# Shaping a minibinder against a GGDEF domain

The target is a GGDEF domain-containing protein from Oscillospiraceae: MKNKMTEKLFELAYTDSMTEVQNRNAYEERLKKLRKPNANISRITVVVVDVNGLKEINDSYGHFSGDDAIKTVAKALKDTIGLKADIYRIGGDEFVCISESNVLPYISQFKDTIYFINNERLYNLSVSIGYSRFHEKYSKGIDDIICRADEKMYKDKKSKK

The starting design is a 93-residue minibinder: MDFDFQLFEYRRFIEKFKGKSEDISLFFEKRIRLAELELEDDDDDNYEEYEEVAGLIDRVKKRIQKNSPENRKIMSRLMRLFNELMRLRARRR

The two are predicted to dock like this:
Amino acid sequence: MKNKMTEKLFELAYTDSMTEVQNRNAYEERLKKLRKPNANISRITVVVVDVNGLKEINDSYGHFSGDDAIKTVAKALKDTIGLKADIYRIGGDEFVCISESNVLPYISQFKDTIYFINNERLYNLSVSIGYSRFHEKYSKGIDDIICRADEKMYKDKKSKK
Amino acid sequence: MDFDFQLFEYRRFIEKFKGKSEDISLFFEKRIRLAELELEDDDDDNYEEYEEVAGLIDRVKKRIQKNSPENRKIMSRLMRLFNELMRLRARRR
């Protein structure tokens, strides 16, 4: 009972119940560590992923379809980028991945996975994605890496409209 | 060993598409090449090739999607098999 209770409390604190990836609390705890002045961020890549048109999916096909979109993206992330990164769901339609190794091939693989899975959906499954790696000249800390990844994700979002 | 055997079988499988759809065969040949390029630590030659191969993959997948409904249906299955192959690679490391 005590081990089950402790395990349950930990899951509630750090795991997203819908997708089973880590939640916003886990993400914020990771950022606290990476924001320390002596943190080694030289191998960090941040990937930001946003599920496009989630409101439209819900409105046109119902909330089960919106939930399916989120779960499908999370599973695709776990099967690809998640092999080399921690995955966090930080909002209803937003995921962040943090890696300390080379994730570029897995990012490309994730994109293609979503692209072809969309053929199996009645709604339009689409994501916007941006990533950024540490740069000696530009990265003052982890927040700079995150900001650049977010900017690239937003540019990707605009190019799809 | 498991990865090398599965990669060999996968390459043989995608060769079956050369007579039916050169784009499917090309797509997966280049995805394997992309996985082999391992962009570690400022290798400019690999990075330049990575960008070139990634661009080709993107153009080819769009042709696959546009040109044949039958190819669309099989691509999600082929992509799942490819993802499984890459999972075997990740465990080896």
């Amino acid at each position: 009972m005590k081990n089950k209770m402790t395990e349950k409390l930990f899951e509630l604190a750090y795991t997203d119940s819908m997708t089973e990836v880590q939640n916003r609390n886990a993400y914020e705890e990771r950022l606290k560590k990476l924001r320390k002045p002596n943190a080694n961020i030289s191998r960090i890549t941040v990937v930001v992923v946003d599920v496009n048109g989630l409101k439209e999916i819900n409105d046109s096909y119902g909330h089960f379809s919106g939930d399916d979109a989120i779960k499908t993206v999370a599973k695709a992330l776990k099967d690809t980028i998640g092999l080399k990164a921690d995955i966090y769901r930080i909002g209803g339609d937003e995921f962040v991945c943090i890696s300390e190794s080379n994730v570029l091939p897995y990012i490309s693989q994730f994109k293609d996975t979503i692209y072809f899975i969309n053929n199996e959906r009645l709604y339009n499954l689409s994501v916007s994605i941006g990533y950024s790696r540490f740069h000696e000249k530009y990265s003052k800390g982890i927040d700079d890496i995150i900001c650049r990844a977010d900017e690239k994700m937003y540019k990707d979002k605009k190019s799809k409209k | 060993m498991d990865f090398d055997f599965q990669l060999f079988e996968y390459r043989r499988f995608i060769e079956k598409f050369k007579g039916k759809s050169e784009d499917i065969s090309l797509f997966f040949e280049k995805r394997i090449r992309l996985a082999e390029l391992e962009l570690e630590d400022d290798d400019d030659d690999n990075y330049e090739e990575y960008e070139e191969v990634a661009g080709l993959i993107d153009r080819v997948k769009k042709r696959i999607q546009k040109n044949s409904p039958e190819n669309r249906k099989i691509m999600s299955r082929l992509m799942r098999l490819f993802n499984e192959l890459m999972r075997l690679r990740a465990r080896r490391r």

All structures and binding effects here come from computation, not experiment.

The binder sits mainly against the target helix running through S108, Q109, D112 and F116. Its second helix contributes F27 and R31, its third Y50, K61 and Q65, and its fourth a long stripe from R72 to A90 that reaches from the target's E120 to L83. Each candidate is built on the current lead, initially this design, and compared with it.

1. What happens with R31M, E38D and R93Q? This candidate is expected to be a weaker binder. Methionine still touches the target's D112 but lacks arginine's salt bridge to it and hydrogen bond to S108, a plausible cost. In the loops, D38 makes no lasting contact, while Q93 replaces a like-charge encounter with the target's K84 with a hydrogen bond.

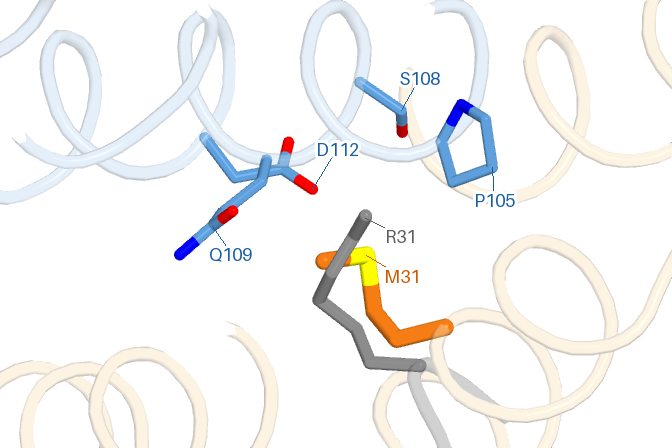
R31M near target P105, S108, Q109 and D112, with the old side chain gray, the new one orange and target residues blue. The close-ups each come from a single predicted structure, whose polar contacts are dashed; the text goes by what most predictions agree on, which may be fewer bonds.

2. How do F27Y and M79Y fare? They are expected to hurt badly, leaving no reliable bound model. In the lead, F27 rests against the target's D112 and F116, and M79 against Q109, D112 and T113. Tyrosine adds bulk and a polar hydroxyl, which these central positions may not accommodate.

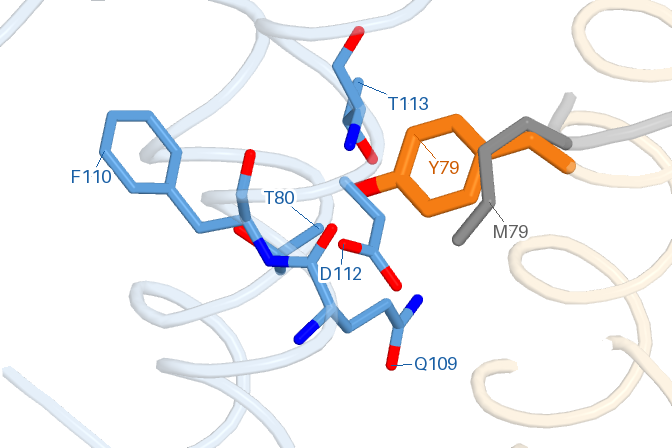
M79Y laid onto the earlier pose, with target T80, Q109, F110, D112 and T113.

3. What about I57L, K61S and R87N? A much weaker binder is expected, and its placement is uncertain. The lead's K61 pairs with the target's D112 and lies along Y115 and F116, jobs for which serine is probably too short and lacks the charge. I57 only grazed D112 and R87 touched L83, but their replacements may also contribute.

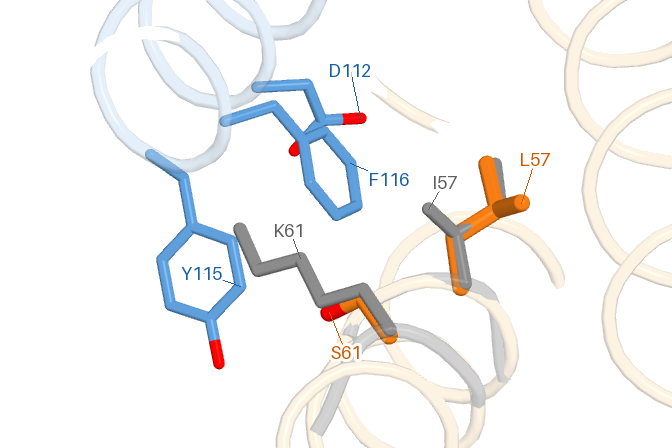
K61S and I57L laid onto the earlier pose, with target D112, Y115 and F116.

4. Does the target suit Q65F with M75F? The pair is expected to hurt considerably, and no dependable pose emerges. Phenylalanine cannot reproduce Q65's hydrogen bond to the target's N119, and a rigid ring may fit against F116 less easily than flexible M75.

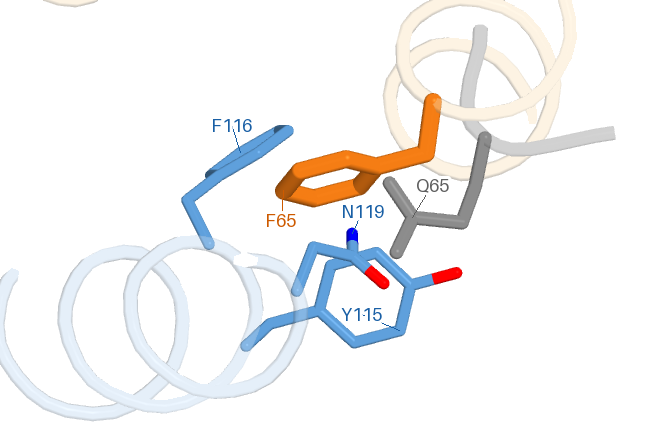
Q65F beside target Y115, F116 and N119.

5. Where do R31Y, Y50V and K61F take the design? Toward what is expected to be a far weaker binder, with no settled docking. The changes remove the positive charges serving the target's D112 and the hydroxyl that bonds to its L104 backbone. Any of these losses could matter.

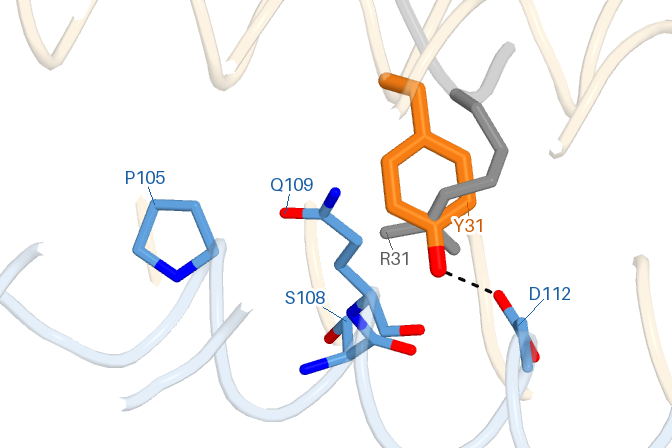
R31Y among target P105, S108, Q109 and D112.

6. What comes of A35Q, N83D and A90M? Together they are expected to hurt severely, and the complex cannot be modelled with confidence. N83 hydrogen-bonds to the target's Q109 and T113, whereas aspartate adds charge and cannot donate such bonds. Methionine might also crowd the target's L83, which A90 touched. A35 had no regular partner.

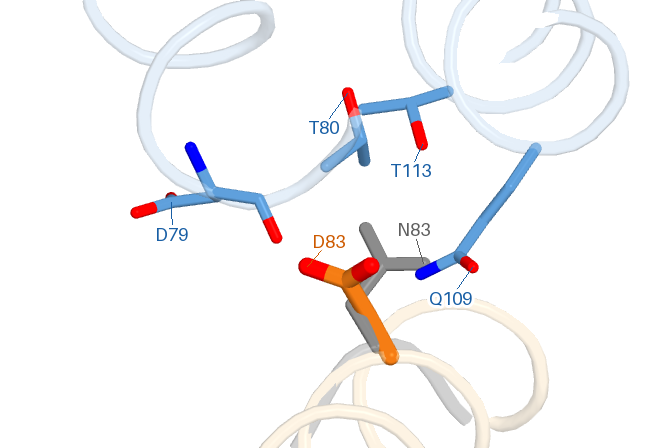
N83D laid onto the earlier pose, with target D79, T80, Q109 and T113.

7. And R87K with A90V, late in the fourth helix? These are expected to help, and the candidate becomes the current lead. Lysine keeps arginine's contact with the target's L83 and adds a salt bridge to D79, despite nearing positive K75. Valine extends alanine's contact from L83 to Y106. Better charge pairing and fuller packing may both contribute.

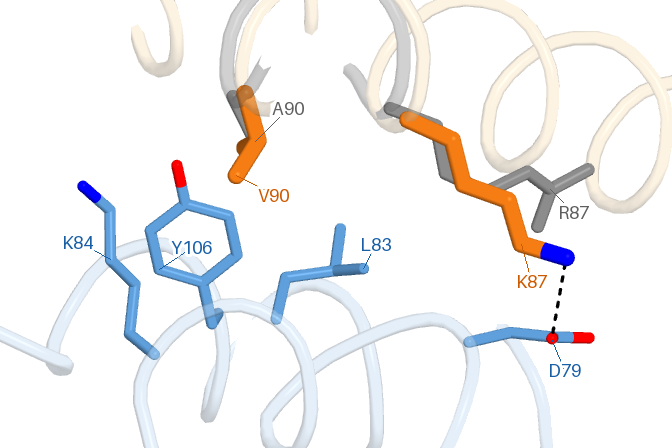
R87K and A90V with target D79, L83, K84 and Y106.

8. What do D41E, Y50F and S76T do? The result is expected to be a much weaker binder. E41 loses aspartate's salt bridge to the target's R133. F50 still lies against L104 and P105 but has no hydroxyl for the L104 backbone. T76 trades serine's hydrogen bond to E120 for one to the F116 backbone.

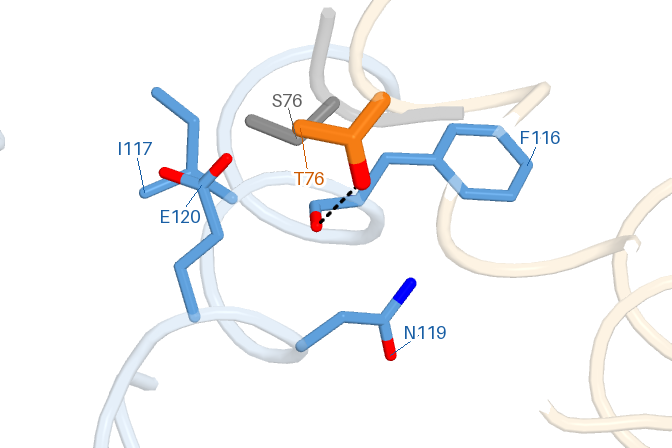
S76T with target F116, I117, N119 and E120.

9. What if D41E and S76T come with F3Y instead? This is expected to be a stronger binder, and all three changes enter the current lead. The salt bridge from position 41 to the target's R133 again disappears, but T76 now hydrogen-bonds to N119 as well as the F116 backbone, and the binder's Y47 bonds to N102. Position 3 stays off the interface. The contrast with candidate 8 suggests that Y50's hydroxyl matters, although F3Y also differs.

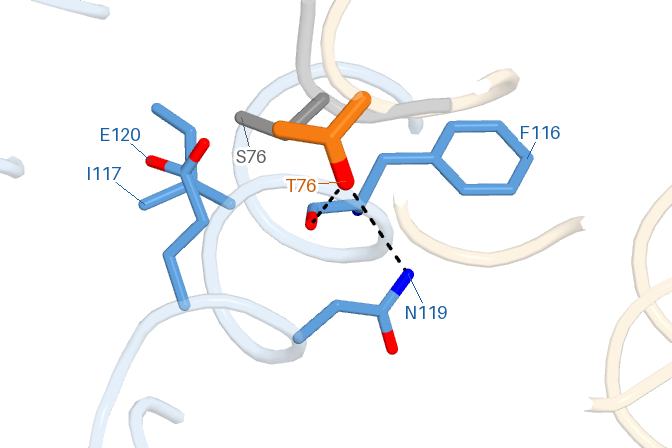
S76T alongside target F116, I117, N119 and E120.

10. How does the lead respond to I57V and R80I? They are expected to hurt a great deal. Position 57 skims the target's D112 either way, but isoleucine at 80 gives up arginine's salt bridge to E120, a likely cost. The binder's loop residue L39 also loses its hold on N102 and L104.

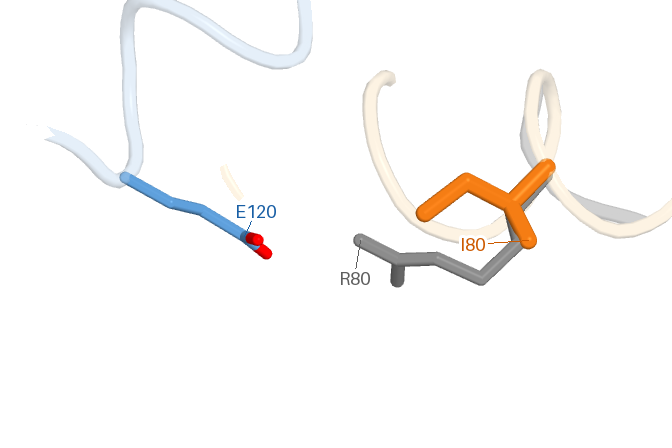
R80I and target E120.

11. What follows from R31M, Y50F and L88V? A far weaker binder is expected. M31 touches the target's Q109 and D112 without arginine's polar bonds, and F50 again forfeits the hydrogen bond to the L104 backbone. Position 88 engages nothing steadily before or after. Similar packing apparently cannot replace the missing polar groups.

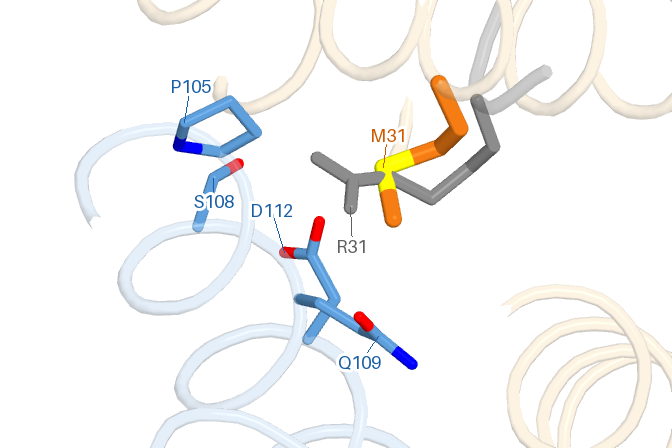
R31M with target P105, S108, Q109 and D112.

12. What is the effect of R31H and K62L? The changes are expected to hurt. Histidine hydrogen-bonds to the target's D112, but the salt bridge and the hydrogen bond to S108 are gone, suggesting that a shorter, mostly neutral side chain is an incomplete substitute. Position 62 only brushes Y115 in either form.

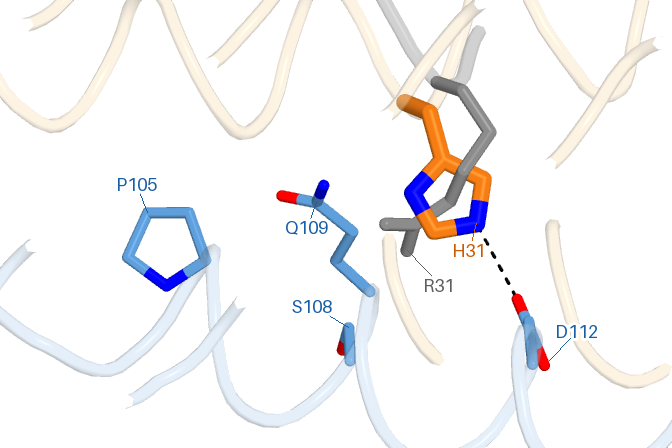
R31H with target P105, S108, Q109 and D112.

13. How about L34A and K61P? This is expected to be a drastically weaker binder, without a trustworthy pose. Proline removes lysine's salt bridge to the target's D112 and may distort the third helix. Alanine shortens a leucine that only lightly met P105 and S108.

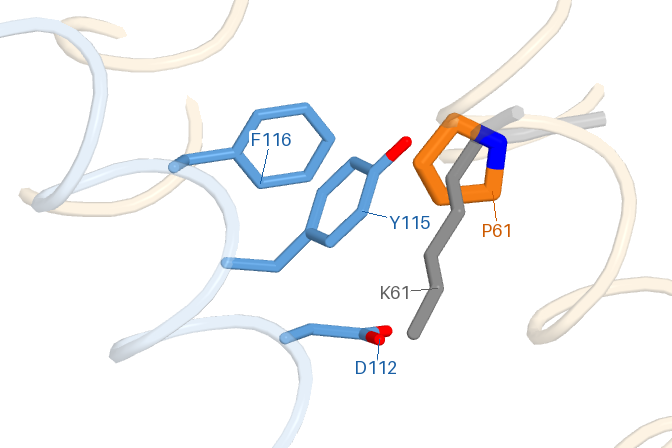
K61P laid onto the earlier pose, with target D112, Y115 and F116.

14. Where do L34E, M86E and V90L leave things? They are expected to hurt greatly, and the binding arrangement is unresolved. Glutamates put charge where L34 grazed the target's P105 and S108 and M86 leaned on Q109. Leucine may be too long for valine's place against L83, K84 and Y106.

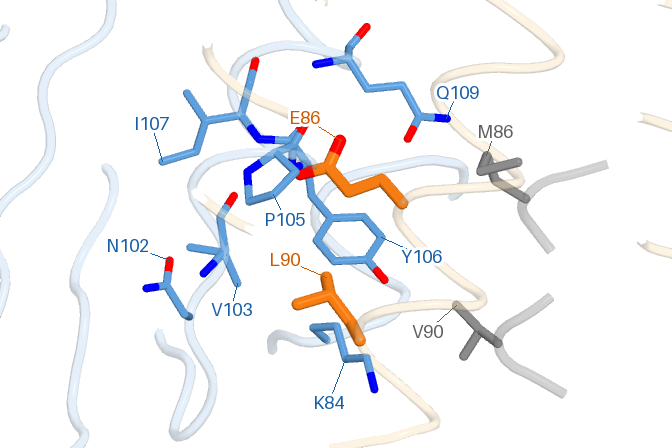
V90L and M86E laid onto the earlier pose, with target K84, N102, V103, P105, Y106, I107 and Q109.

15. What do R72H and M86I bring? A weaker binder is expected. H72 still touches the target's N119, but the backbone hydrogen bond is lost. Branched I86 makes only glancing contact with L83, Y106 and Q109, perhaps lacking the reach that let methionine settle against Q109.

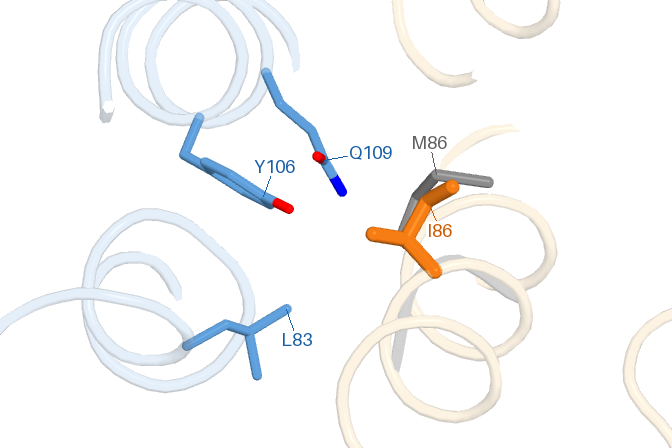
M86I with target L83, Y106 and Q109.

16. What happens with F27L and L37F? The pair is expected to hurt sharply, with no convincing bound structure. Leucine may cover the target's D112 and F116 less well than phenylalanine's flat ring. Loop residue L37 had no consistent target partner, so contacts say little about its role.

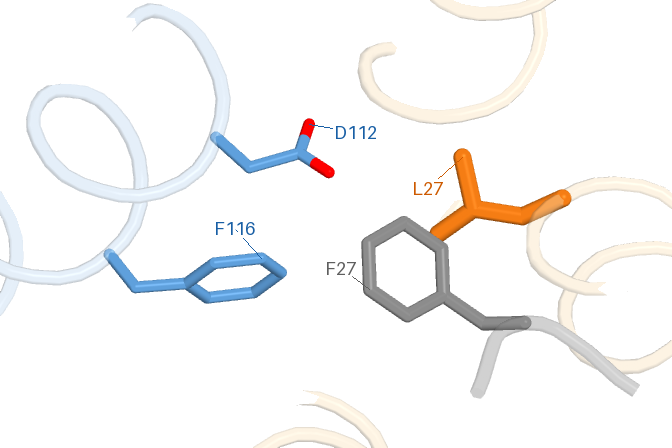
F27L with target D112 and F116.

The best design overall is candidate 9, which carries F3Y, D41E, S76T, R87K and A90V and is expected to be a much stronger binder than the start: MDYDFQLFEYRRFIEKFKGKSEDISLFFEKRIRLAELELEEDDDDNYEEYEEVAGLIDRVKKRIQKNSPENRKIMTRLMRLFNELMKLRVRRR

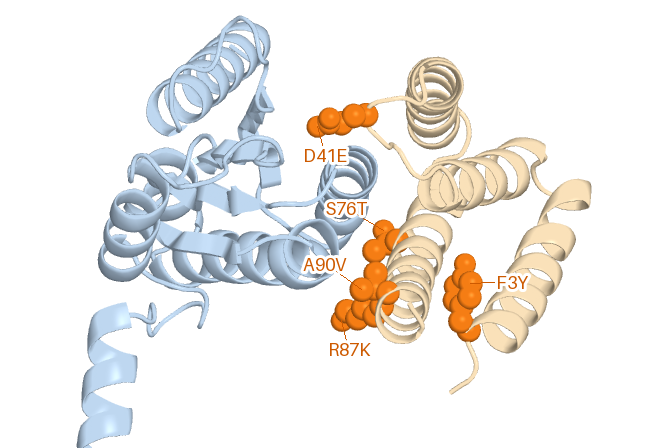
The final complex, with the target pale blue, the binder pale orange and side chains that differ from the start as orange spheres.

So what does this target want? Changes always came in groups, so individual preferences are inferences. At the center, the predictions favor long, positive R31 and K61 beside the target's D112, with the F27 ring and flexible M75 and M79 against F116. Binder N83 supplies a neutral amide for the target's Q109 and T113, while F82 and M86 add nonpolar contact with Q109.

Around the target's N119 and E120, they favor hydrogen bonds from Q65, T76 and the R72 backbone, plus a salt bridge from R80. Elsewhere, they favor Y50's hydroxyl at the target's L104 backbone, K87 near D79, and compact V90 against L83 and Y106.

The predictions argue against removing the positive charges at binder positions 31, 61 and 80, dropping the hydroxyl at 50, or putting proline in the third helix. They also discourage new aromatic rings at 65, 75 and 79, acids at 83 and 86, and side chains longer than valine at 90.